# Fitting a helical minibinder to a GNAT family acetyltransferase

A surface that mixes greasy side chains, charged groups and exposed backbone poses a chemical problem: a binder must cover the nonpolar parts while replacing the water it strips from the polar ones. The site considered here, on a GNAT family acetyltransferase from Thalassospira, is such a surface, built from loops, strands and helices.

Target sequence: MTTTPQTNQTPAPAANPKSAPRTATLEDIPALTQLWQDTGLYRPYNPPAWDVRFAIEATDATLFVWEDNSNNIIGSVMAGHDGHRGWVYYLAVAPSVQKSGLGRKLMDIGEGWLRDQGVWRMQLMVRSENSRTQDFYRHLGYRALDVTVMQKDIDTPPIERPEL

The starting design was a 64-residue minibinder that met the target with two helices.

Starting sequence: MTKEERTKEKIEQAFKRLVRTIERILSRVENNPGATEDEKKFALDVIISSILKFLRYAKRLINQ

Predicted complex (target, then binder):
């Protein structure tokens, strides 16, 4: 789910991030879609419009975006909980600002929001072969658990939904 | 328990969570005299979005 961006296909000059993030709005969907495509988080069975709307509307989830001083979206984090555990999805940092510490800042924001929700423990998933992303989270104080994630598709994926 | 009673209980539980969230955010801002203007704006942004989320949730449950 949460992955480190793969490559920067169109490098730009280093962006100057603003000093704080903001909550996402529905108008952010095109820019978030592009960010998630650029960072390897886009999947056709997870339409960004659907996930963004859920995060904006749900009481137990939120989506934050980080802009540069030119108002370009250069980072995102989606956080939520089920009343028992917190979770994070869509941690993304634009290739142009990777290694800038923005990923840590985004995780701090997501963790802070979860803490304000009353959550004291959160978990996330990283593929076992993705040692770089594991190291990122380990440096933030996350520890790997020796568990197996079991998955089942209980309905048809929403790849071709007719509504928008 | 009736549908109406369940709806009221869900809204009350959501309202309690909203209040606790806002209180924690306000307390954090009040206890940080070095908070930047942007950090204060972000805290307000989160408070406002939380209130709107609650209102949409309550409206949805009432209209079921």
């Amino acid at each position: 789910m949460t992955t480190t961006p793969q490559t920067n296909q169109t490098p730009a000059p280093a962006a100057n991030p603003k000093s704080a993030p903001r909550t996402a709005t529905l108008e952010d969907i095109p820019a978030l879609t592009q960010l998630w495509q650029d960072t390897g988080l886009y999947r056709p069975y997870n339409p960004p419009a659907w996930d963004v709307r859920f995060a904006i509307e749900a009481t137990d989830a939120t989506l934050f975006v980080w802009e540069d001083n030119s108002n370009n979206i250069i980072g995102s984090v989606m956080a939520g909980h089920d009343g028992h555990r917190g979770w994070v999805y869509y941690l993304a940092v634009a290739p142009s600002v990777q290694k800038s510490g923005l990923g840590r800042k985004l995780m701090d924001i997501g963790e802070g929001w979860l803490r304000d929700q009353g959550v004291w423990r959160m978990q996330l998933m990283v593929r076992s072969e993705n040692s770089r992303t594991q190291d990122f989270y380990r440096h933030l104080g996350y520890r790997a658990l020796d568990v197996t994630v079991m998955q089942k598709d209980i309905d048809t994926p929403p790849i071709e939904r007719p509504e928008l | 328990m009736t549908k109406e009673e369940r709806t009221k209980e869900k809204i009350e539980q959501a309202f309690k969570r909203l209040v606790r969230t806002i209180e924690r955010i306000l307390s954090r801002v009040e206890n940080n005299p070095g908070a930047t203007e942007d950090e204060k704006k972000f805290a307000l942004d989160v408070i406002i979005s939380s209130i709107l989320k609650f209102l949409r949730y309550a409206k949805r449950l009432i209209n079921q």

Nothing was measured: the structures were predicted, and every binding outcome was inferred from them. In each round a script mutated the best design so far, called the parent. All mutations were in the binder.

## Round 1: R24V, V46A and R56H

Binder R24, in the first helix, hydrogen-bonded to the backbone of target R115 and D116. In the second helix, V46 rested on target F64, and R56 on target E57.

The triple mutant was predicted to bind more weakly and was dropped. It had no reliable placement on the target. Valine's side chain cannot donate hydrogen bonds and alanine covers little surface, but no single mutation could be blamed.

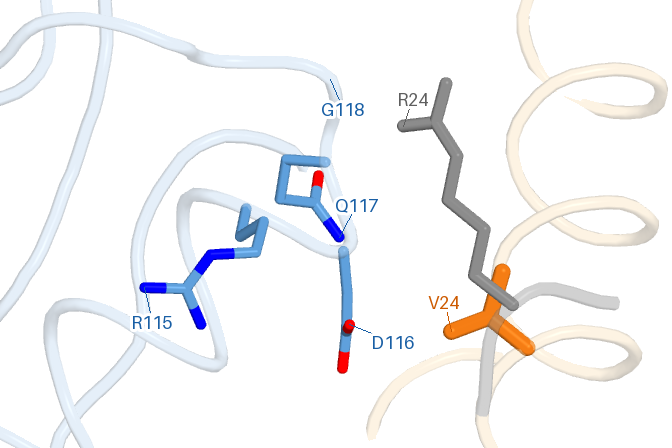
R24V near target R115, D116, Q117 and G118, with the old side chain gray, the new one orange and target residues blue. These views use one predicted model apiece and draw its polar contacts as dashes; the text goes by what most predictions agree on, which may be fewer bonds.

## Round 2: V46Y

Binder V46, the small branched residue against target F64, became tyrosine.

This design was predicted to bind more tightly and became the parent. Y46 lay against target W113 and hydrogen-bonded to target D116. Binder D38 also gained contacts along target K18 to A20, while T21 and R24 lost some around target R115 to Q117. Tyrosine probably suited the spot by offering a ring to the tryptophan and a hydroxyl to the aspartate.

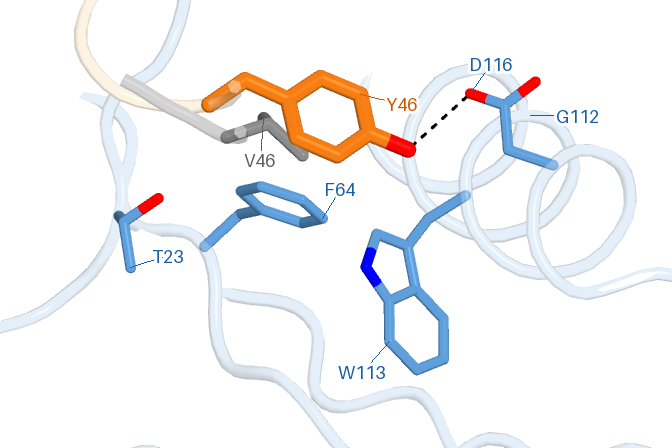
V46Y with target F64, W113 and D116.

## Round 3: F42L

Binder F42, in the second helix, nestled among target A20, P21, R22, F64 and I109.

With leucine there, the design was predicted to bind far more weakly, and the parent was kept. No dependable complex emerged. Since leucine is also hydrophobic, this patch seemed to need the size or flat face of the ring.

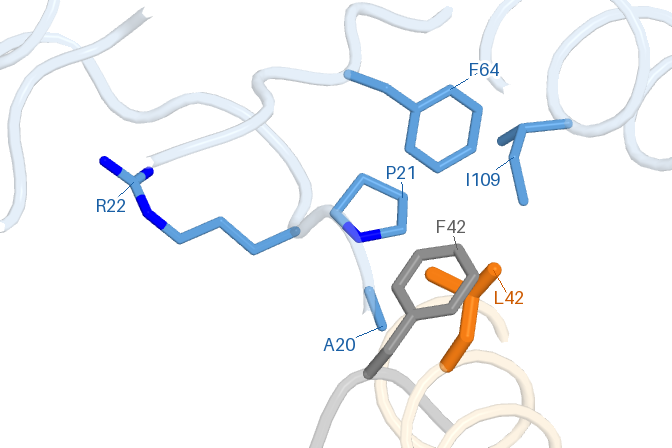
F42L with target A20, P21, R22, F64 and I109.

## Round 4: F42I, K53F and R60K

Binder F42 occupied that same patch. Further along its helix, K53 hydrogen-bonded to the backbone of target A55, I56, A58 and A61, and R60 only grazed target T59.

The variant was predicted to bind much more weakly and was discarded. Its position on the target was uncertain. Losing either the ring at 42 or the amine at 53 could have been responsible.

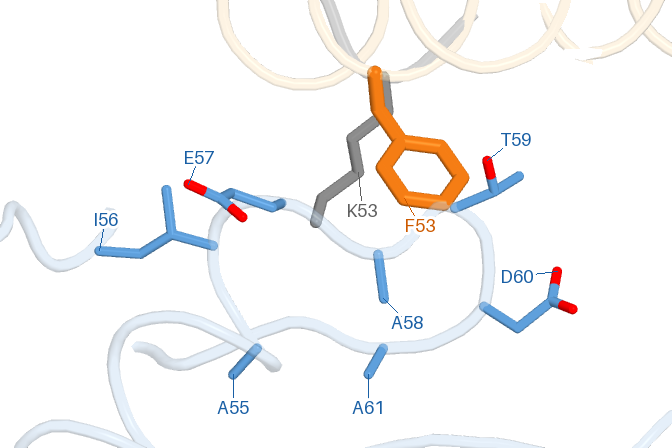
K53F, laid onto the parent's pose, near target A55 to A61.

## Round 5: D45T and Y46I

Binder D45 hydrogen-bonded to both the backbone and side chain of target T23. Its neighbor Y46 bridged target W113 and D116.

Predicted binding was far weaker, so the parent stayed. The pair left no trustworthy arrangement to inspect. Threonine is shorter than aspartate and uncharged, and isoleucine lacks both ring and hydroxyl, so either set of contacts may have suffered.

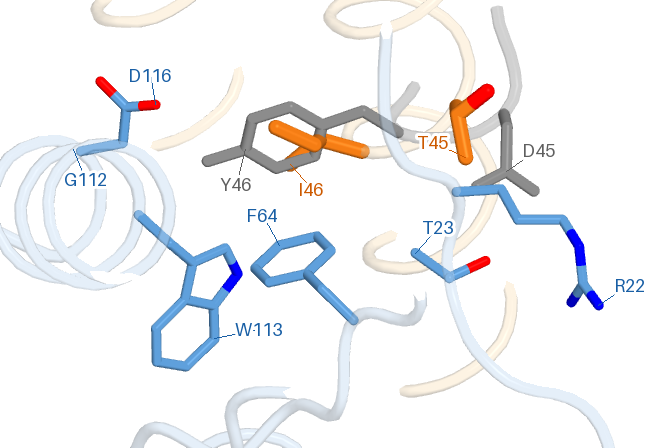
D45T and Y46I with target T23, F64, W113 and D116.

## Round 6: R17Y, D38E and Y57F

Binder R17, in the first helix, brushed target D116 and Q117. D38, early in the second, lay along target K18 to A20 and hydrogen-bonded to S19 there. Binder Y57 leaned on target T59.

This combination was predicted to bind more weakly and was set aside. Y17 made no lasting contact, while F57 still met target T59. E38 kept the hydrogen bonds but no longer lay snugly against target S19 and A20. The longer acid may have fitted that loop less well, though it was not tested alone.

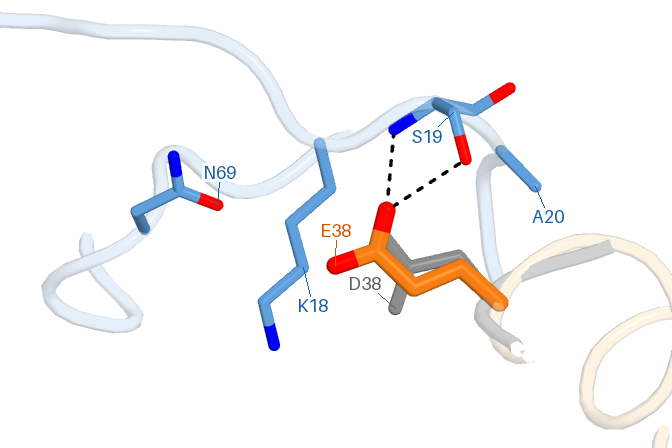
D38E beside target K18, S19 and A20.

## Round 7: R17K and D45P

Binder R17 sat at the fringe of target D116 and Q117, and D45 gripped target T23.

The double mutant was predicted to bind far more weakly and went no further. It could not be placed with confidence. Proline was the likelier cause, since it removes the carboxylate and tends to disrupt a helix.

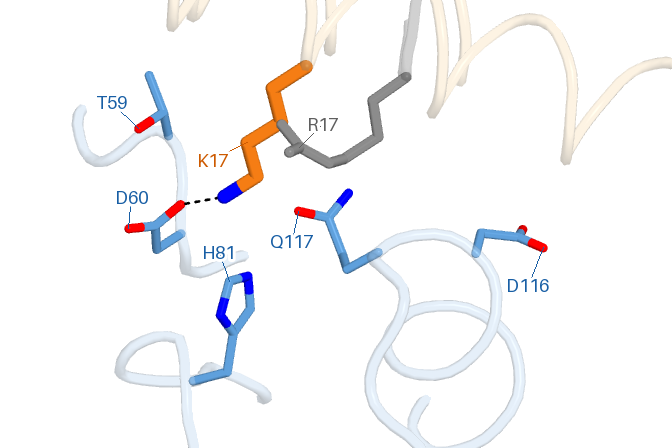
R17K with target H81, D116 and Q117.

## Round 8: Y46W

Binder Y46, which touched target W113 and hydrogen-bonded to D116, received a larger ring.

Tryptophan was predicted to bind more weakly, so tyrosine remained. W46 contacted target F64 and W113, but the bond to D116 was gone, and binder D38 slipped off target A20. Extra aromatic surface apparently did not make up for a well-placed hydroxyl.

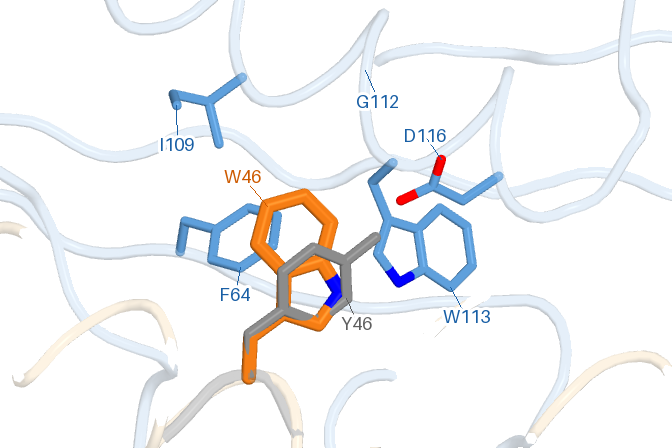
Y46W among target F64, I109, W113 and D116.

## Round 9: K53R and R56K

Binder K53 donated hydrogen bonds to the backbone of target A55, I56, A58 and A61. One turn away, binder R56 bonded to the backbone of target I56 and E57.

Although the swap preserved charge, it was predicted to bind more weakly and was not kept. R53 bonded instead to the backbone of target A58, T59 and A61, and K56 merely rested on T59. New contacts appeared elsewhere, but the salt bridge from binder R28 to target D116 broke. Lysine's compact amine and arginine's broad guanidinium were seemingly not interchangeable here.

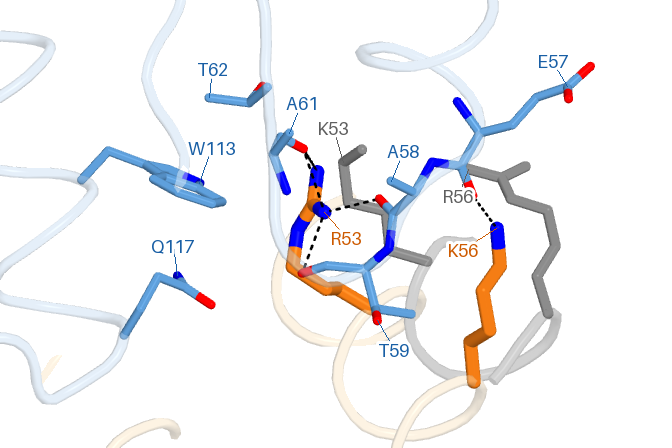
K53R and R56K near target E57, A58, T59, A61 and W113.

## Round 10: R28L, K53P and R56M

Binder R28, in the first helix, paired with target D116, while K53 and R56 held the target backbone between A55 and A61.

The result was predicted to bind much more weakly, leaving the parent in place. No credible binding geometry was found. The mutations removed three charged donors and put proline in a helix, and these effects could not be separated.

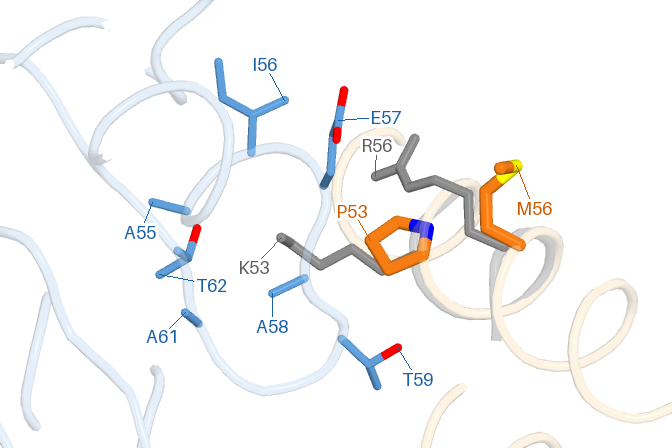
K53P and R56M, laid onto the parent's pose, near target A55 to T62.

## Round 11: R60S

Binder R60, late in the second helix, had only a glancing contact with target T59.

Predicted binding was about the same, and the parent was retained. S60 had no persistent partner, and binder R24 regained a bond to the backbone of target R115. The arginine at 60 had probably contributed little.

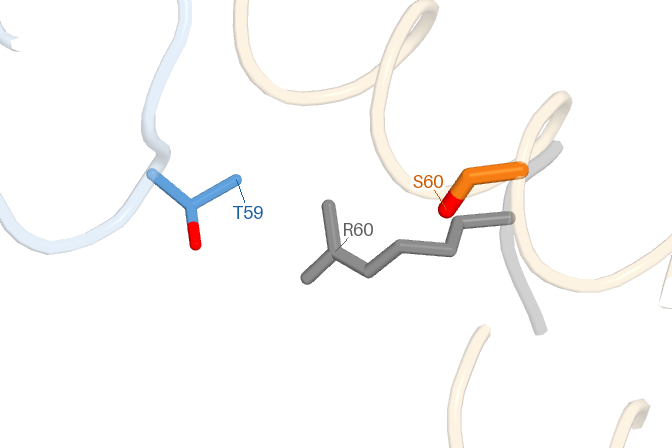
R60S near target T59.

## Round 12: R17K and S49T

Binder R17 skimmed target D116 and Q117, and S49, midway along the second helix, touched target T23.

The pair was predicted to bind more tightly, and both mutations were carried forward. K17 lay against target Q117 and hydrogen-bonded to its backbone and side chain. T49 stayed on target T23, now with an extra methyl group. Either could have helped, and the result strengthened the suspicion against proline in round 7.

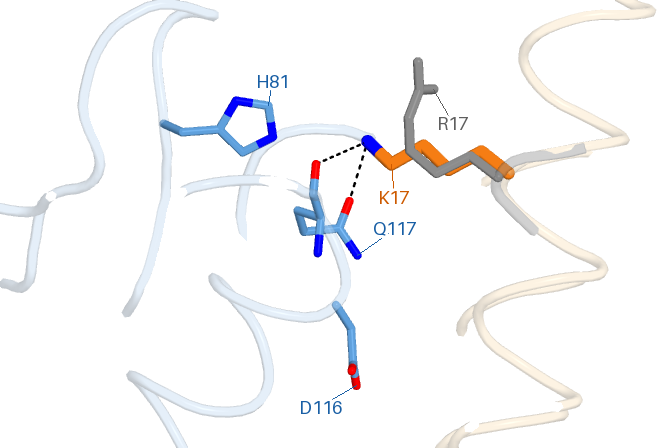
R17K beside target H81, D116 and Q117.

## Round 13: T36N and K53T

Binder T36, in the loop between the helices, touched and hydrogen-bonded to target S19. K53 still held the backbone of target A55, I56, A58 and A61.

This variant was predicted to bind far more weakly and was rejected. N36 kept a bond to target S19, but binder D38 and E39 lost contacts on that loop. T53 touched only target T59. Threonine was probably too short to reach the backbone carbonyls, although T36N may have shared the blame.

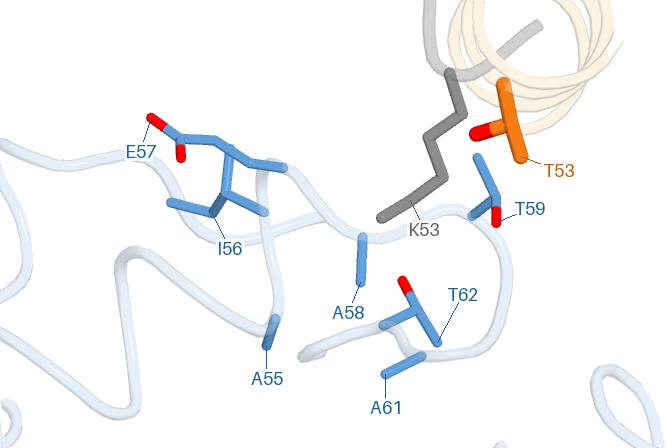
K53T near target A55, I56, A58, T59 and A61.

## Round 14: T21I, L52K and Q64S

Binder T21, in the first helix, made only slight contact with target D116 and Q117. Neither L52, in the second helix, nor the terminal Q64 had a regular partner.

Together the mutations were predicted to bind more tightly, giving a new parent. I21 settled against target D116, while K52 and S64 stayed clear of the target. Isoleucine's greater bulk may have improved the fit, but its contribution was not isolated.

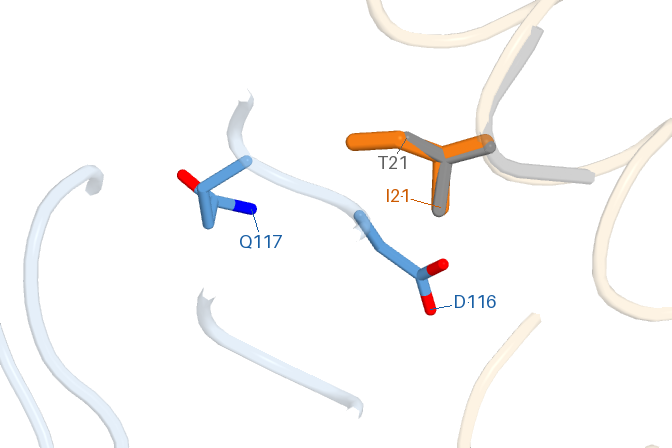
T21I with target D116 and Q117.

## Round 15: K59A

Binder K59, late in the second helix, made no sustained contact with the target.

Alanine left predicted binding essentially unchanged and was not adopted. A59 made no lasting contact either, as suited a position outside the interface.

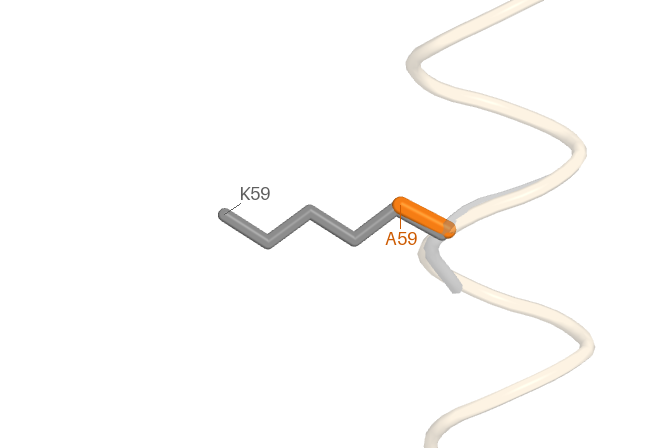
K59A, with no target residue close enough to draw.

## Round 16: K8A, K16E and K41A

Binder K8 and K16, in the first helix, and K41, in the second, all lacked stable target contacts.

The mutant was predicted to bind more tightly and replaced the parent. The new residues also stood apart from the target, while binder F42 lost touch with target A20, and Y57 with target T59. The contacts did not explain the gain. Reduced positive charge or steadier helices may have played a part.

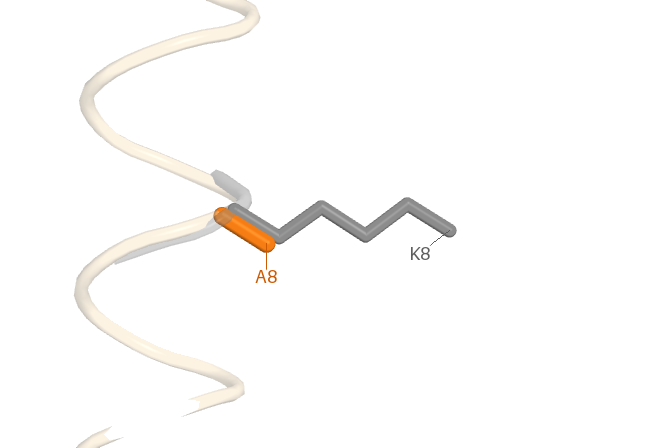
K8A, with no target residue near enough to show.

## Round 17: I21R, E39F and F42I

Binder I21 rested on target D116, E39 on target A20, and F42 among target P21, R22, F64 and I109.

Far weaker binding was predicted, and the parent stood. The variant found no convincing placement. As in rounds 3 and 4, the ring at 42 had been removed, although the other two mutations could also have hurt.

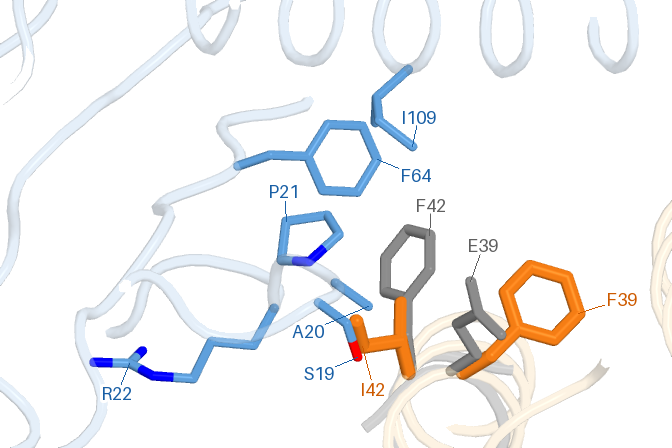
F42I and E39F, laid onto the parent's pose, near target S19 to R22, F64 and I109.

## What the target wants from a binder

The best design came from round 16 and carried K8A, K16E, R17K, T21I, K41A, V46Y, S49T, L52K and Q64S. It was predicted to bind far more tightly than the start, with a confidently modelled interface.

Final sequence: MTKEERTAEKIEQAFEKLVRIIERILSRVENNPGATEDEKAFALDYIITSIKKFLRYAKRLINS

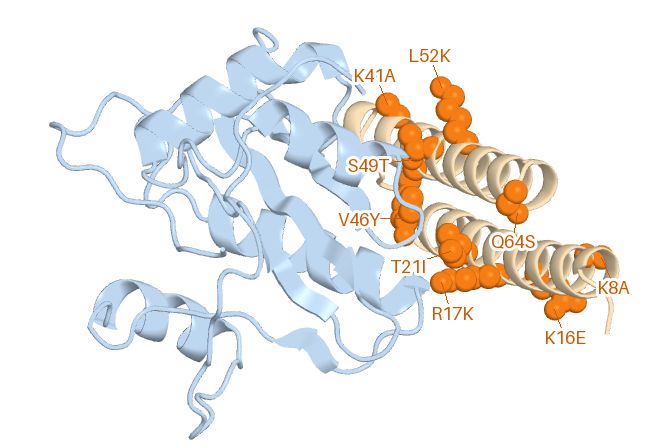
The final complex, with the target pale blue, the binder pale orange and side chains that differ from the start as orange spheres.

The predictions favored two aromatic anchors on the binder: phenylalanine at 42, against target P21, R22, F64 and I109, and tyrosine at 46, meeting target W113 with its ring and D116 with its hydroxyl. These had the clearest support, since both positions were mutated alone.

Around them, the favored design supplied polar partners of the right reach. Binder K53 and R56 bonded to the target backbone between A55 and A61. Binder D45 bonded to target T23, with T49 alongside, and binder T36 and D38 held target S19. From the first helix, R24 and R28 formed salt bridges with target D116, I21 lay against it, and K17 bonded to target Q117. Evidence for these came from contacts and combined mutations, so it was less direct.

The predictions argued against aliphatic residues at binder position 42, valine or tryptophan in place of Y46 and, more tentatively, replacing K53 or D45 or putting proline in the second helix. Binder positions 59 and 60 tolerated small side chains with little predicted effect.